# Antibody Fv variants against necrosis-inducing secreted protein 1

The target was necrosis-inducing secreted protein 1 from the fungus Colletotrichum higginsianum, and the sequence used may cover only one domain. Its binding site combined strands and loops, including both ends of the chain.

Target sequence: RIYGIAFPETVKAGDEVEAVITTENYIQAVQDIAIAFGIATEASAYPETLGNALGSFYLGPEESNTLENITETVTIPAGLAPGQYVVAAGLYSLYGASSSPTLSHYNVTVTVGNVTSETYVGSQR

Starting antibody Fv: VH: EVQLVQSGAEVKKPGSSVKVSCKASGYIFTKYIIHWVRQAPGQGLEWIGEIEPKHRILKYNQKFKDRATLTVDKSTSTAYMELSSLRSEDTAVYYCARNSGDFSPHVMAVWGQGTLVTVSS VL: DIQMTQSPSSVSASVGDRVTITCKASQSIDDRLAWYQQKPGKSPKLLIYKIGGLPSGVPSRFSDSGSGTDFTLTISSLQPEDFATYFCQQDKDDTLTFGGGTKVEIK

In silico complex, binder last:
Amino acid sequence: RIYGIAFPETVKAGDEVEAVITTENYIQAVQDIAIAFGIATEASAYPETLGNALGSFYLGPEESNTLENITETVTIPAGLAPGQYVVAAGLYSLYGASSSPTLSHYNVTVTVGNVTSETYVGSQR
Amino acid sequence: EVQLVQSGAEVKKPGSSVKVSCKASGYIFTKYIIHWVRQAPGQGLEWIGEIEPKHRILKYNQKFKDRATLTVDKSTSTAYMELSSLRSEDTAVYYCARNSGDFSPHVMAVWGQGTLVTVSS
Amino acid sequence: DIQMTQSPSSVSASVGDRVTITCKASQSIDDRLAWYQQKPGKSPKLLIYKIGGLPSGVPSRFSDSGSGTDFTLTISSLQPEDFATYFCQQDKDDTLTFGGGTKVEIK
Repeated sequence: RIYGIAFPETVKAGDEVEAVITTENYIQAVQDIAIAFGIATEASAYPETLGNALGSFYLGPEESNTLENITETVTIPAGLAPGQYVVAAGLYSLYGASSSPTLSHYNVTVTVGNVTSETYVGSQR
Repeated sequence: EVQLVQSGAEVKKPGSSVKVSCKASGYIFTKYIIHWVRQAPGQGLEWIGEIEPKHRILKYNQKFKDRATLTVDKSTSTAYMELSSLRSEDTAVYYCARNSGDFSPHVMAVWGQGTLVTVSS
Repeated sequence: DIQMTQSPSSVSASVGDRVTITCKASQSIDDRLAWYQQKPGKSPKLLIYKIGGLPSGVPSRFSDSGSGTDFTLTISSLQPEDFATYFCQQDKDDTLTFGGGTKVEIK
């Protein structure tokens, strides 16, 4: 199953970056349907929102129950002021034999600055 | 054969830093997570943190976050753990360990031989 | 952080004995538990991952049971090579934590 996301610790406005979707084993089969990413200031990063859209991605059967992490390319909006932001993801999945519909929310704090870093920060579980 | 080979034992003074190396062989370095764990003499195991080498995804035990630095060199398939502001309580054997690719990123299947770090005046 | 409490801290046993070691989590960890074996002067060795089962080459006399907060490692018939210290580890939380260890000693 998916357990989190990871983003560069520092991102430059306008850059394309790889969003990493982190995966682990799980006792039930999971159908991961779709994941959407957003970015918001720390002041506007509410628990049930994602902020301004960065992108959304179908996952489907071939990107479900993997032990290898999943990558998706997003573009950091041009014109973001330097500072601290929250990148959030919303994941829609169907759990187990009953296909129980489940929403998951992941987030990381990133710095918008002059360069996109090689080092990533991962979300909390 | 999957192996993790660590640097040799070190004796350090309080307030200094130590950098332990962990050279990996026998697998694709960027496909697995490296954990760092320490064991004080006669004590249990304490997780310091992890690094995923492909994207350098870092997680730290909050106890060590301000003093520990985990890095990798992809070209030499080597992971590093640096611990700063050393105290006598940091005297321990420091291990690197690789996760199991078959089960979990959080389970330590392959271990280095350990590096004794002694901090004394 | 999730605290892992092992008991007993040590046990004296003879070859052929059944040995049980318990591990209690401060909150539910579902089935996200691993067991490690460590012999004196050696690195830990992964023994069991509860969700993943026994790694290749681990003898079938090792088994685990329990879920949620209370877990047990059982050695059904202790062998000479099983005298070691055993640790549990939870992998539910962001900070990975280990039990304090249980030393299995020759009687």

All structures and binding effects described here were computed, not measured. Numbering is sequential along each chain and follows no antibody scheme. Binder residues carry the prefix VH or VL, and residues without one belong to the target. Each variant was made from, and compared with, the template, meaning the best design up to that point.

## VH H55F and VL D94S

Combining VH H55F in CDR-H2 with VL D94S in CDR-L3 gave a variant predicted to bind far worse than the starting design. The phenylalanine lay against E18, V20, T71 and Y120 but could not make the histidine's hydrogen bond to E18. The serine hydrogen-bonded to Q124 and the R125 backbone but lacked the aspartate's salt bridge to R125. Either loss could have mattered, and neither mutation was kept.

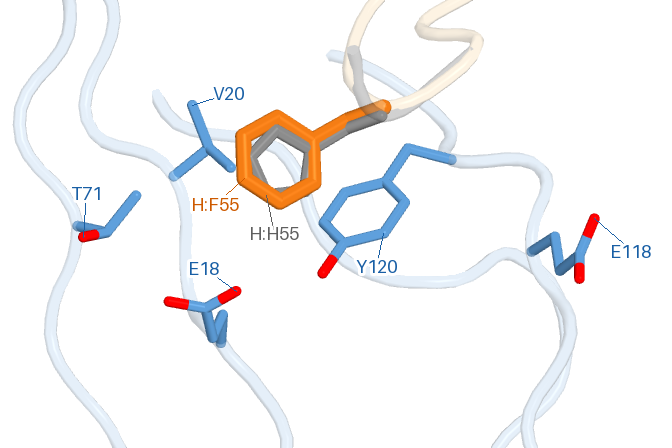
VH H55F near E18, V20, T71 and Y120, with the old side chain in gray, the new one in orange and target residues in blue. The close-ups each come from a single predicted structure, whose polar contacts are dashed; a bond that most other predictions lack is treated as absent in the text.

## VL D94N

VL D94N alone was predicted to bind worse and was set aside. Asparagine, close to aspartate in size, preserved the packing against Q124 and R125 and the bond to the R125 backbone, and it added a hydrogen bond to Q124. The salt bridge disappeared, however, along with some VH hydrogen bonds, which suggested that negative charge mattered here as well as shape.

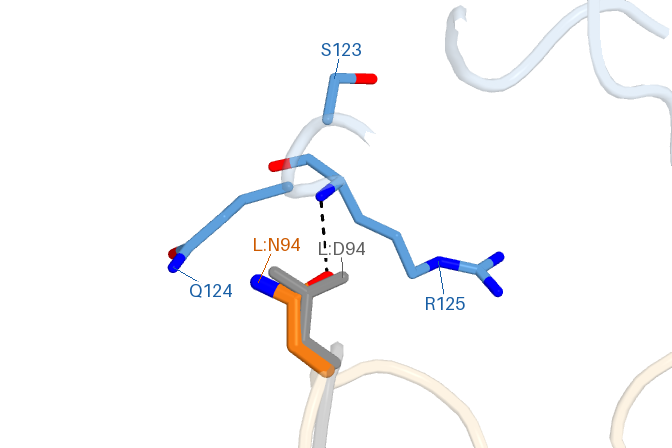
VL D94N beside S123, Q124 and R125.

## VH H106F

By the model, VH H106F in CDR-H3 made the Fv more likely to bind. The histidine had rested against Y3 and R125 while hydrogen-bonding to E24 and R125, and phenylalanine retained only the packing. A nonpolar ring may suit the tyrosine ring and long arginine side chain better, since it costs less to remove from water. This variant became the template.

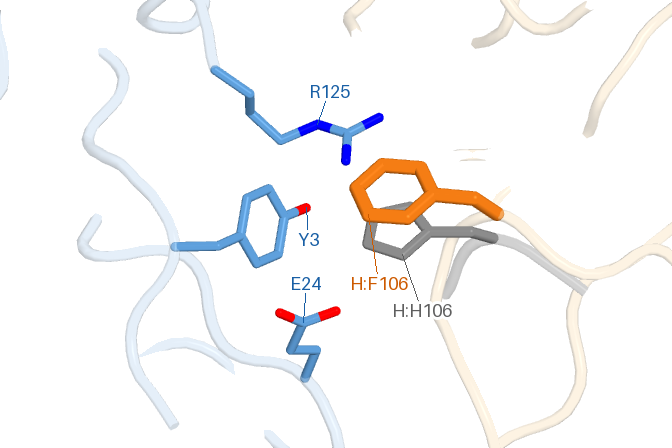
VH H106F with Y3, E24 and R125.

## VH S100N and VH F106H

Pairing VH S100N with the reversion VH F106H, both in CDR-H3, was predicted to worsen binding, so the template stood. Neither residue at VH position 100 touched the target consistently. The restored histidine contacted Y3 and hydrogen-bonded to R125 but lacked the phenylalanine's packing against that arginine. This agreed with a preference for phenylalanine, although VH S100N may have contributed.

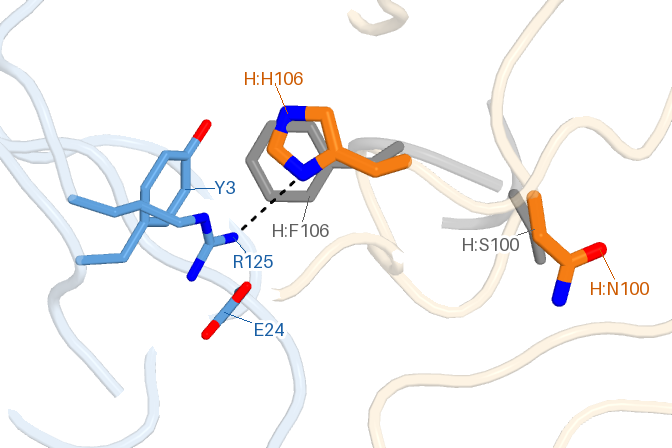
VH F106H and VH S100N, shown with Y3, E24 and R125.

## VH P105K

The CDR-H3 mutation VH P105K left predicted binding about the same and was not adopted. Proline had sat against Y3 and E24, whereas lysine hydrogen-bonded to T23, N69 and the L67 backbone. These bonds may only have repaid the lost packing and the cost of ordering a flexible side chain.

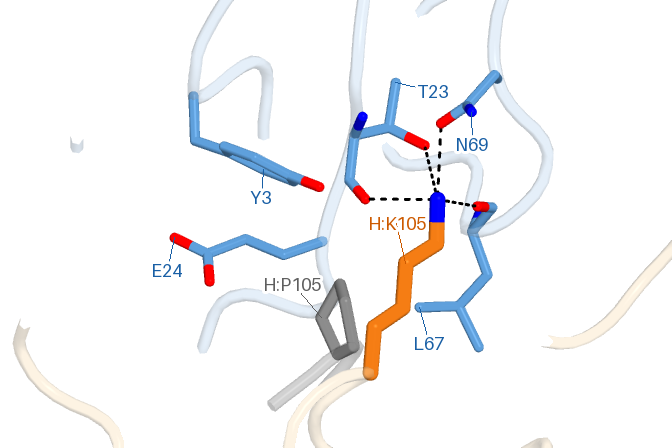
VH P105K among Y3, T23, E24, L67 and N69.

## VL I51Y

With VL I51Y in CDR-L2, the Fv was about as likely to bind as the template, by the model. The isoleucine's contact with I27 gave way to tyrosine packing against Y26 and a hydrogen bond to R1. The exchange appeared to be even, and the isoleucine stayed.

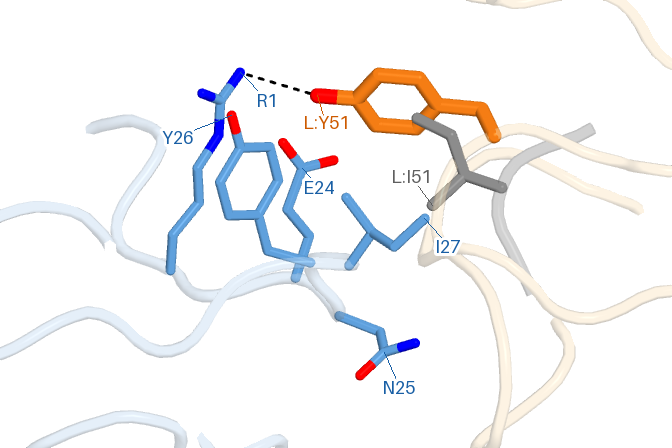
VL I51Y near R1, Y26 and I27.

## VH I57Y

VH I57Y in CDR-H2 was predicted to bind worse and was dropped. Isoleucine had fitted against a hydrophobic patch formed by A6, V20 and Y120. Tyrosine kept A6 and Y120 and reached T22, V121 and G122, but it lost V20. A compact, branched side chain probably matched this patch better than a larger ring, despite the ring's wider reach.

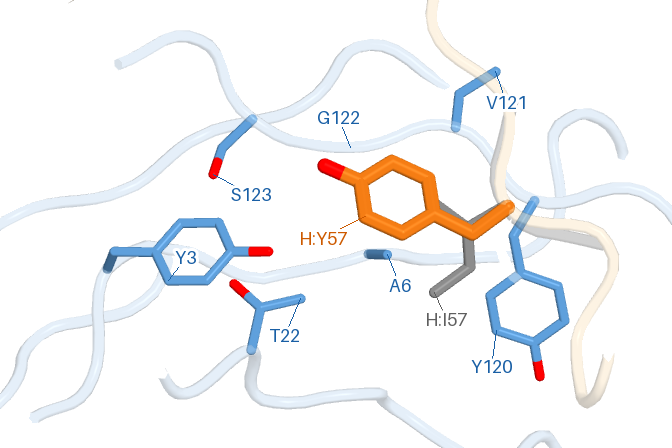
VH I57Y with A6, T22, Y120, V121 and G122.

## VL R32Y

A slight worsening of binding was predicted for VL R32Y in CDR-L1. The arginine had formed a salt bridge with E24 while lying close to the positive charges of R1 and R125. Tyrosine removed both the attraction and the potential repulsion, and it hydrogen-bonded to R1. The salt bridge seemed to be worth a little more than these gains, and the arginine was retained.

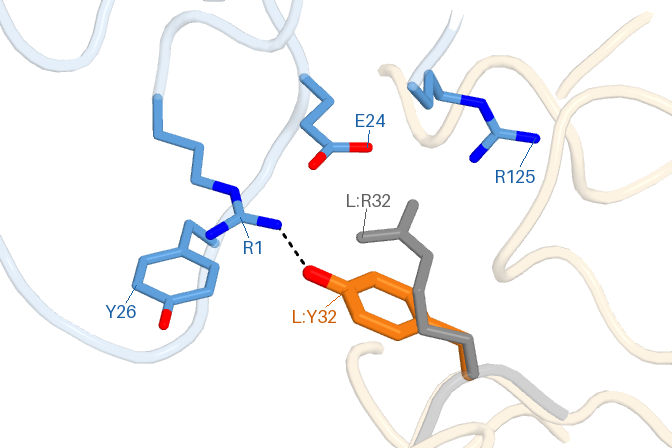
VL R32Y beside R1, E24, Y26 and R125.

## VH R56H and VL K92E

Together, VH R56H in CDR-H2 and VL K92E in CDR-L3 made little difference to predicted binding. Histidine replaced the arginine's salt bridge to E118 with a hydrogen bond to T119 and preserved the main-chain pairing with Y120. The glutamate bonded to R125 through its own backbone, as the lysine had. Reliance on backbone contacts may explain the tolerance. Neither mutation was carried forward.

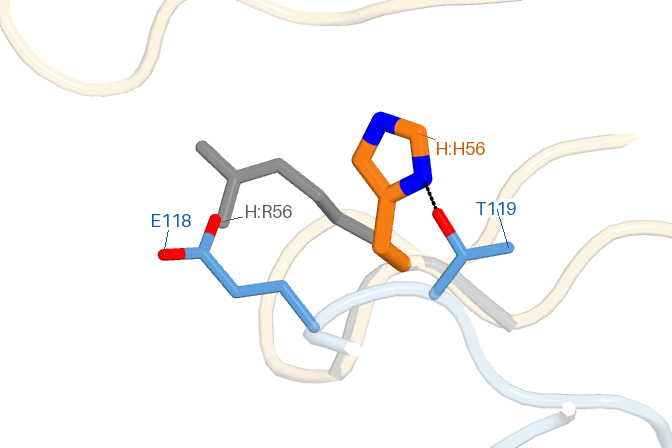
VH R56H next to E118 and T119.

## VH G101E and VL K92S

The variant carrying VH G101E in CDR-H3 and VL K92S was predicted to bind slightly better, and it became the template. The glycine had only grazed L67, and the glutamate found no lasting partner. Serine brushed R125 without the lysine's backbone hydrogen bond. Elsewhere, VH F103 gained a main-chain bond with N25, while VL D94 lost its salt bridge in this structure. Removing a positive charge near R125 might have helped, but the contacts did not clearly explain the gain or single out either mutation.

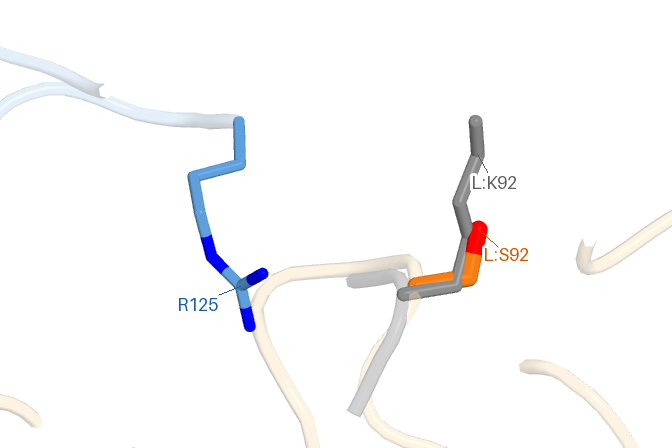
VL K92S beside R125.

## VH E52N

The model rated the CDR-H2 variant VH E52N less likely to bind, so the glutamate stayed. Both side chains made only marginal contact with N69, and the rest of the interface was unchanged. The contacts did not account for this result.

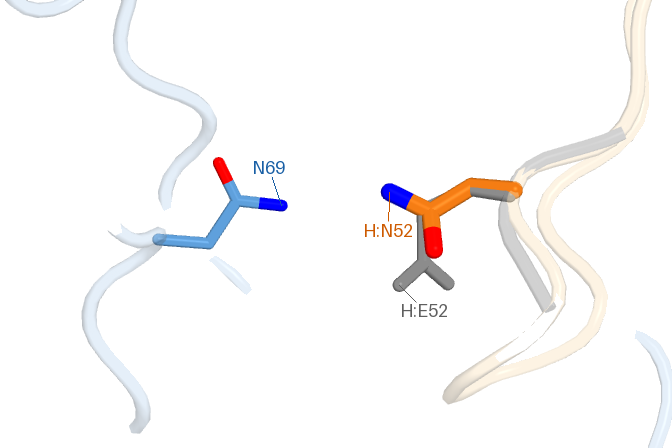
VH E52N near N69.

## VL G52F

Predicted binding was essentially unchanged by VL G52F in CDR-L2. Phenylalanine lay against N25 and Y26, where glycine had made no consistent contact. Extra packing on this target loop apparently brought little net benefit, and the mutation was not kept.

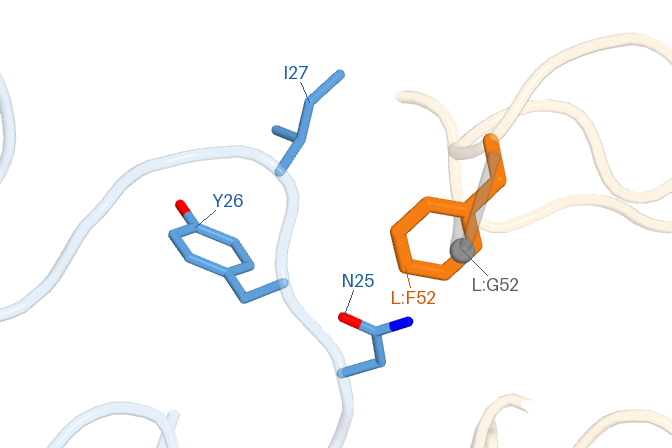
VL G52F with N25, Y26 and I27.

## VL R32Y and VL S92D

When VL R32Y was combined with VL S92D, the Fv was predicted to bind worse, and both mutations were discarded. Tyrosine again traded the E24 salt bridge for a hydrogen bond to R1. Aspartate, like serine, scarcely reached R125 and formed no salt bridge with it. The loss of the E24 pairing plausibly contributed, as in the single mutant, but the aspartate's share was not isolated.

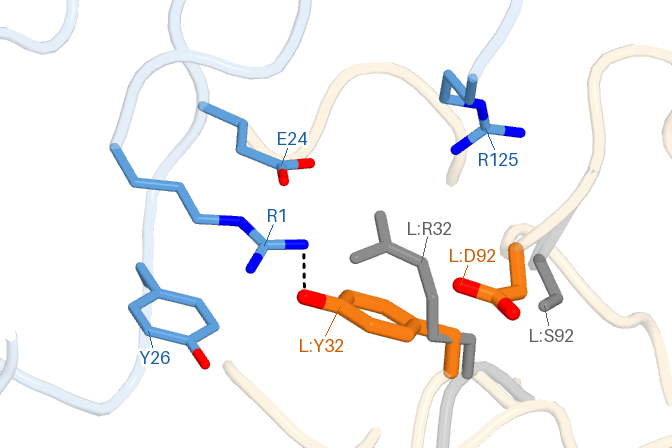
VL R32Y and VL S92D with R1, E24, Y26 and R125.

## VH I33Y

VH I33Y in CDR-H1 made the Fv slightly more likely to bind, by the model. Isoleucine had made only glancing contact with Y3, whereas tyrosine hydrogen-bonded to both Y3 and N69. Its length and hydroxyl group probably let it reach polar partners unavailable to isoleucine. VH F103 also gained packing against T23 and E68, although VH K31 lost a salt bridge to E68. The variant was taken as the template.

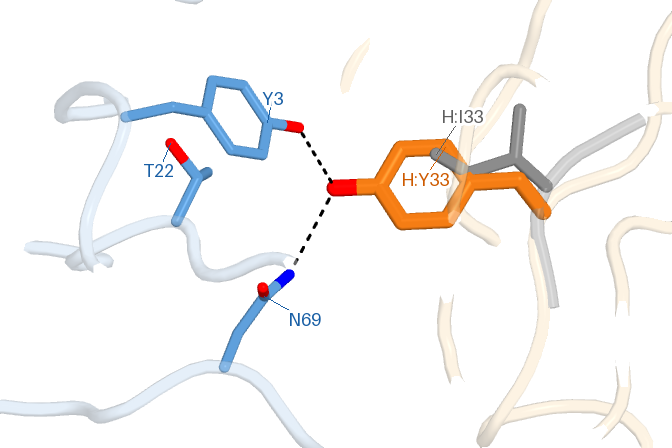
VH I33Y near Y3, T22 and N69.

## VL D94L

The VL D94L variant was predicted to bind far worse and was rejected. In this template the aspartate again held R125 through a salt bridge, along with packing and a hydrogen bond to its backbone. Leucine lost all of these and touched only Q124, while VH F103 lost contacts with T23, N25 and L67. A new salt bridge from VH E50 to R125 did not make up the difference. A nonpolar side chain seemed poorly suited to this charged end of the target.

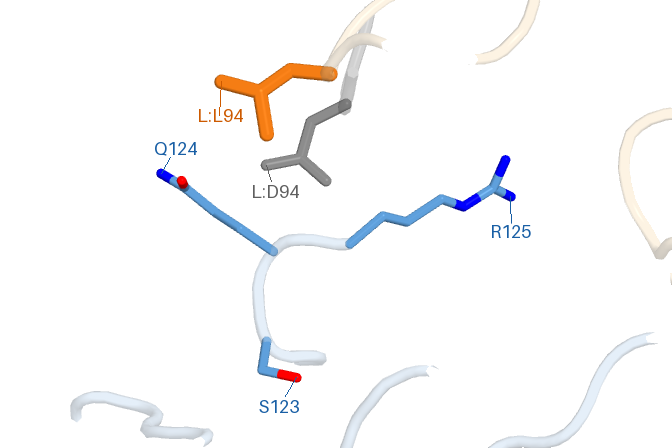
VL D94L beside S123, Q124 and R125.

## VH F103R and VL D93W

VH F103R in CDR-H3 with VL D93W in CDR-L3 was predicted to bind about as well as the template, which was retained. Arginine preserved the phenylalanine's contacts with L67 and E68 and its main-chain bond with N25, and it added hydrogen bonds to T23 and N69. Its long side chain may have stood in for the ring. Tryptophan kept the aspartate's hydrogen bond to R125, which came from the binder's backbone.

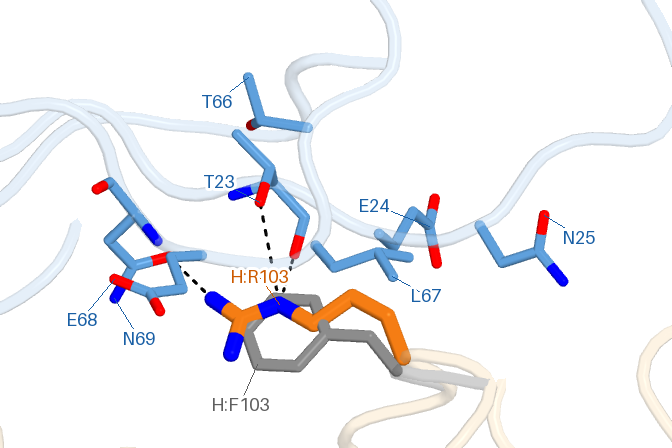
VH F103R among T23, N25, L67, E68 and N69.

## VH F103L and VL D94R

By the model, VH F103L together with VL D94R left the Fv less likely to bind, and neither was kept. Leucine lost the ring's packing against T23, L67 and E68, as well as the main-chain bond with N25. Arginine contacted Y3 instead of Q124 and R125, possibly because R125 repelled it. The result matched the other replacements of VL D94, though both mutations may have been costly.

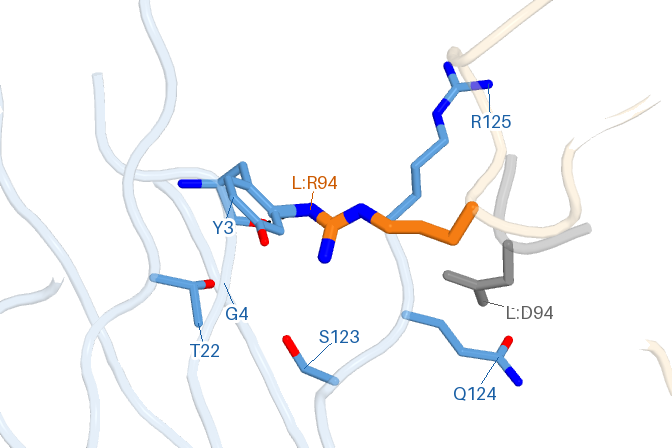
VL D94R with Y3, Q124 and R125.

## VL S92Y

No appreciable change in binding was predicted for VL S92Y, so the serine remained. Tyrosine turned a faint contact with R125 into a hydrogen bond from its own backbone. Lysine and glutamate had made the same bond, which suggested that it required no particular side chain.

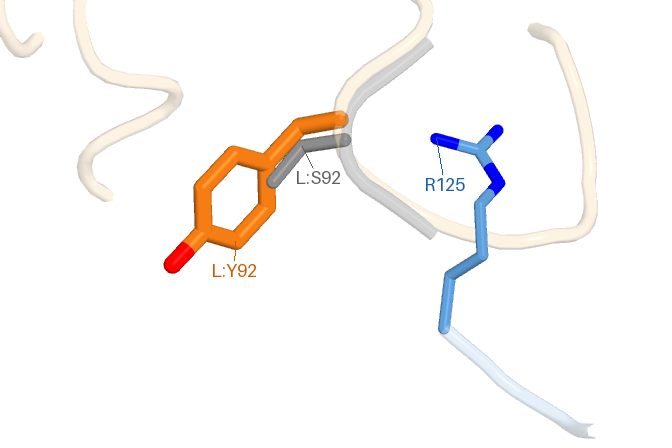
VL S92Y next to R125.

## VH I33Y, VH G101E, VH H106F and VL K92S

The best design carried these four mutations. It was predicted to bind far better than the starting Fv, and its interface was modelled with confidence.

Final sequence: VH: EVQLVQSGAEVKKPGSSVKVSCKASGYIFTKYYIHWVRQAPGQGLEWIGEIEPKHRILKYNQKFKDRATLTVDKSTSTAYMELSSLRSEDTAVYYCARNSEDFSPFVMAVWGQGTLVTVSS VL: DIQMTQSPSSVSASVGDRVTITCKASQSIDDRLAWYQQKPGKSPKLLIYKIGGLPSGVPSRFSDSGSGTDFTLTISSLQPEDFATYFCQQDSDDTLTFGGGTKVEIK

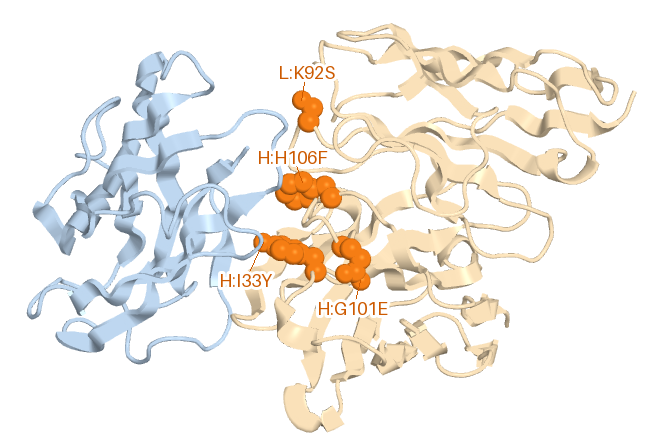
The whole final complex, with the target in pale blue, the binder in pale orange and side chains that differ from the start as orange spheres.

## What the predictions favored

Around the target's terminal R125, the predictions favored aspartate at VL position 94, where it could supply both negative charge and a hydrogen bond. Every variant that replaced it was predicted to bind worse, including the single mutations to asparagine and leucine. At VH position 106, a nonpolar phenylalanine ring against Y3 and R125 was preferred to histidine.

Along the target's strands, CDR-H2 carried much of the interface. VH R56 and VH L58 paired with the Y120 backbone, and the compact VH I57 covered A6, V20 and Y120. VH H55 hydrogen-bonded to E18, though its contribution was never tested alone. Smaller preferences were for tyrosine at VH position 33, bridging Y3 and N69, and arginine at VL position 32, paired with E24. VH position 103 appeared to accept a side chain large enough to reach L67 and E68, judging only from double mutants. VH G101E and VL K92S were supported only as a pair.

The predictions argued against neutral or positive residues at VL position 94, a bulky tyrosine at VH position 57 and, for reasons the contacts did not reveal, asparagine at VH position 52. New contacts from CDR-L2 or VH position 105 brought no clear gain. Overall, the model favored matching charge and shape at a few central positions over simply touching more of the target.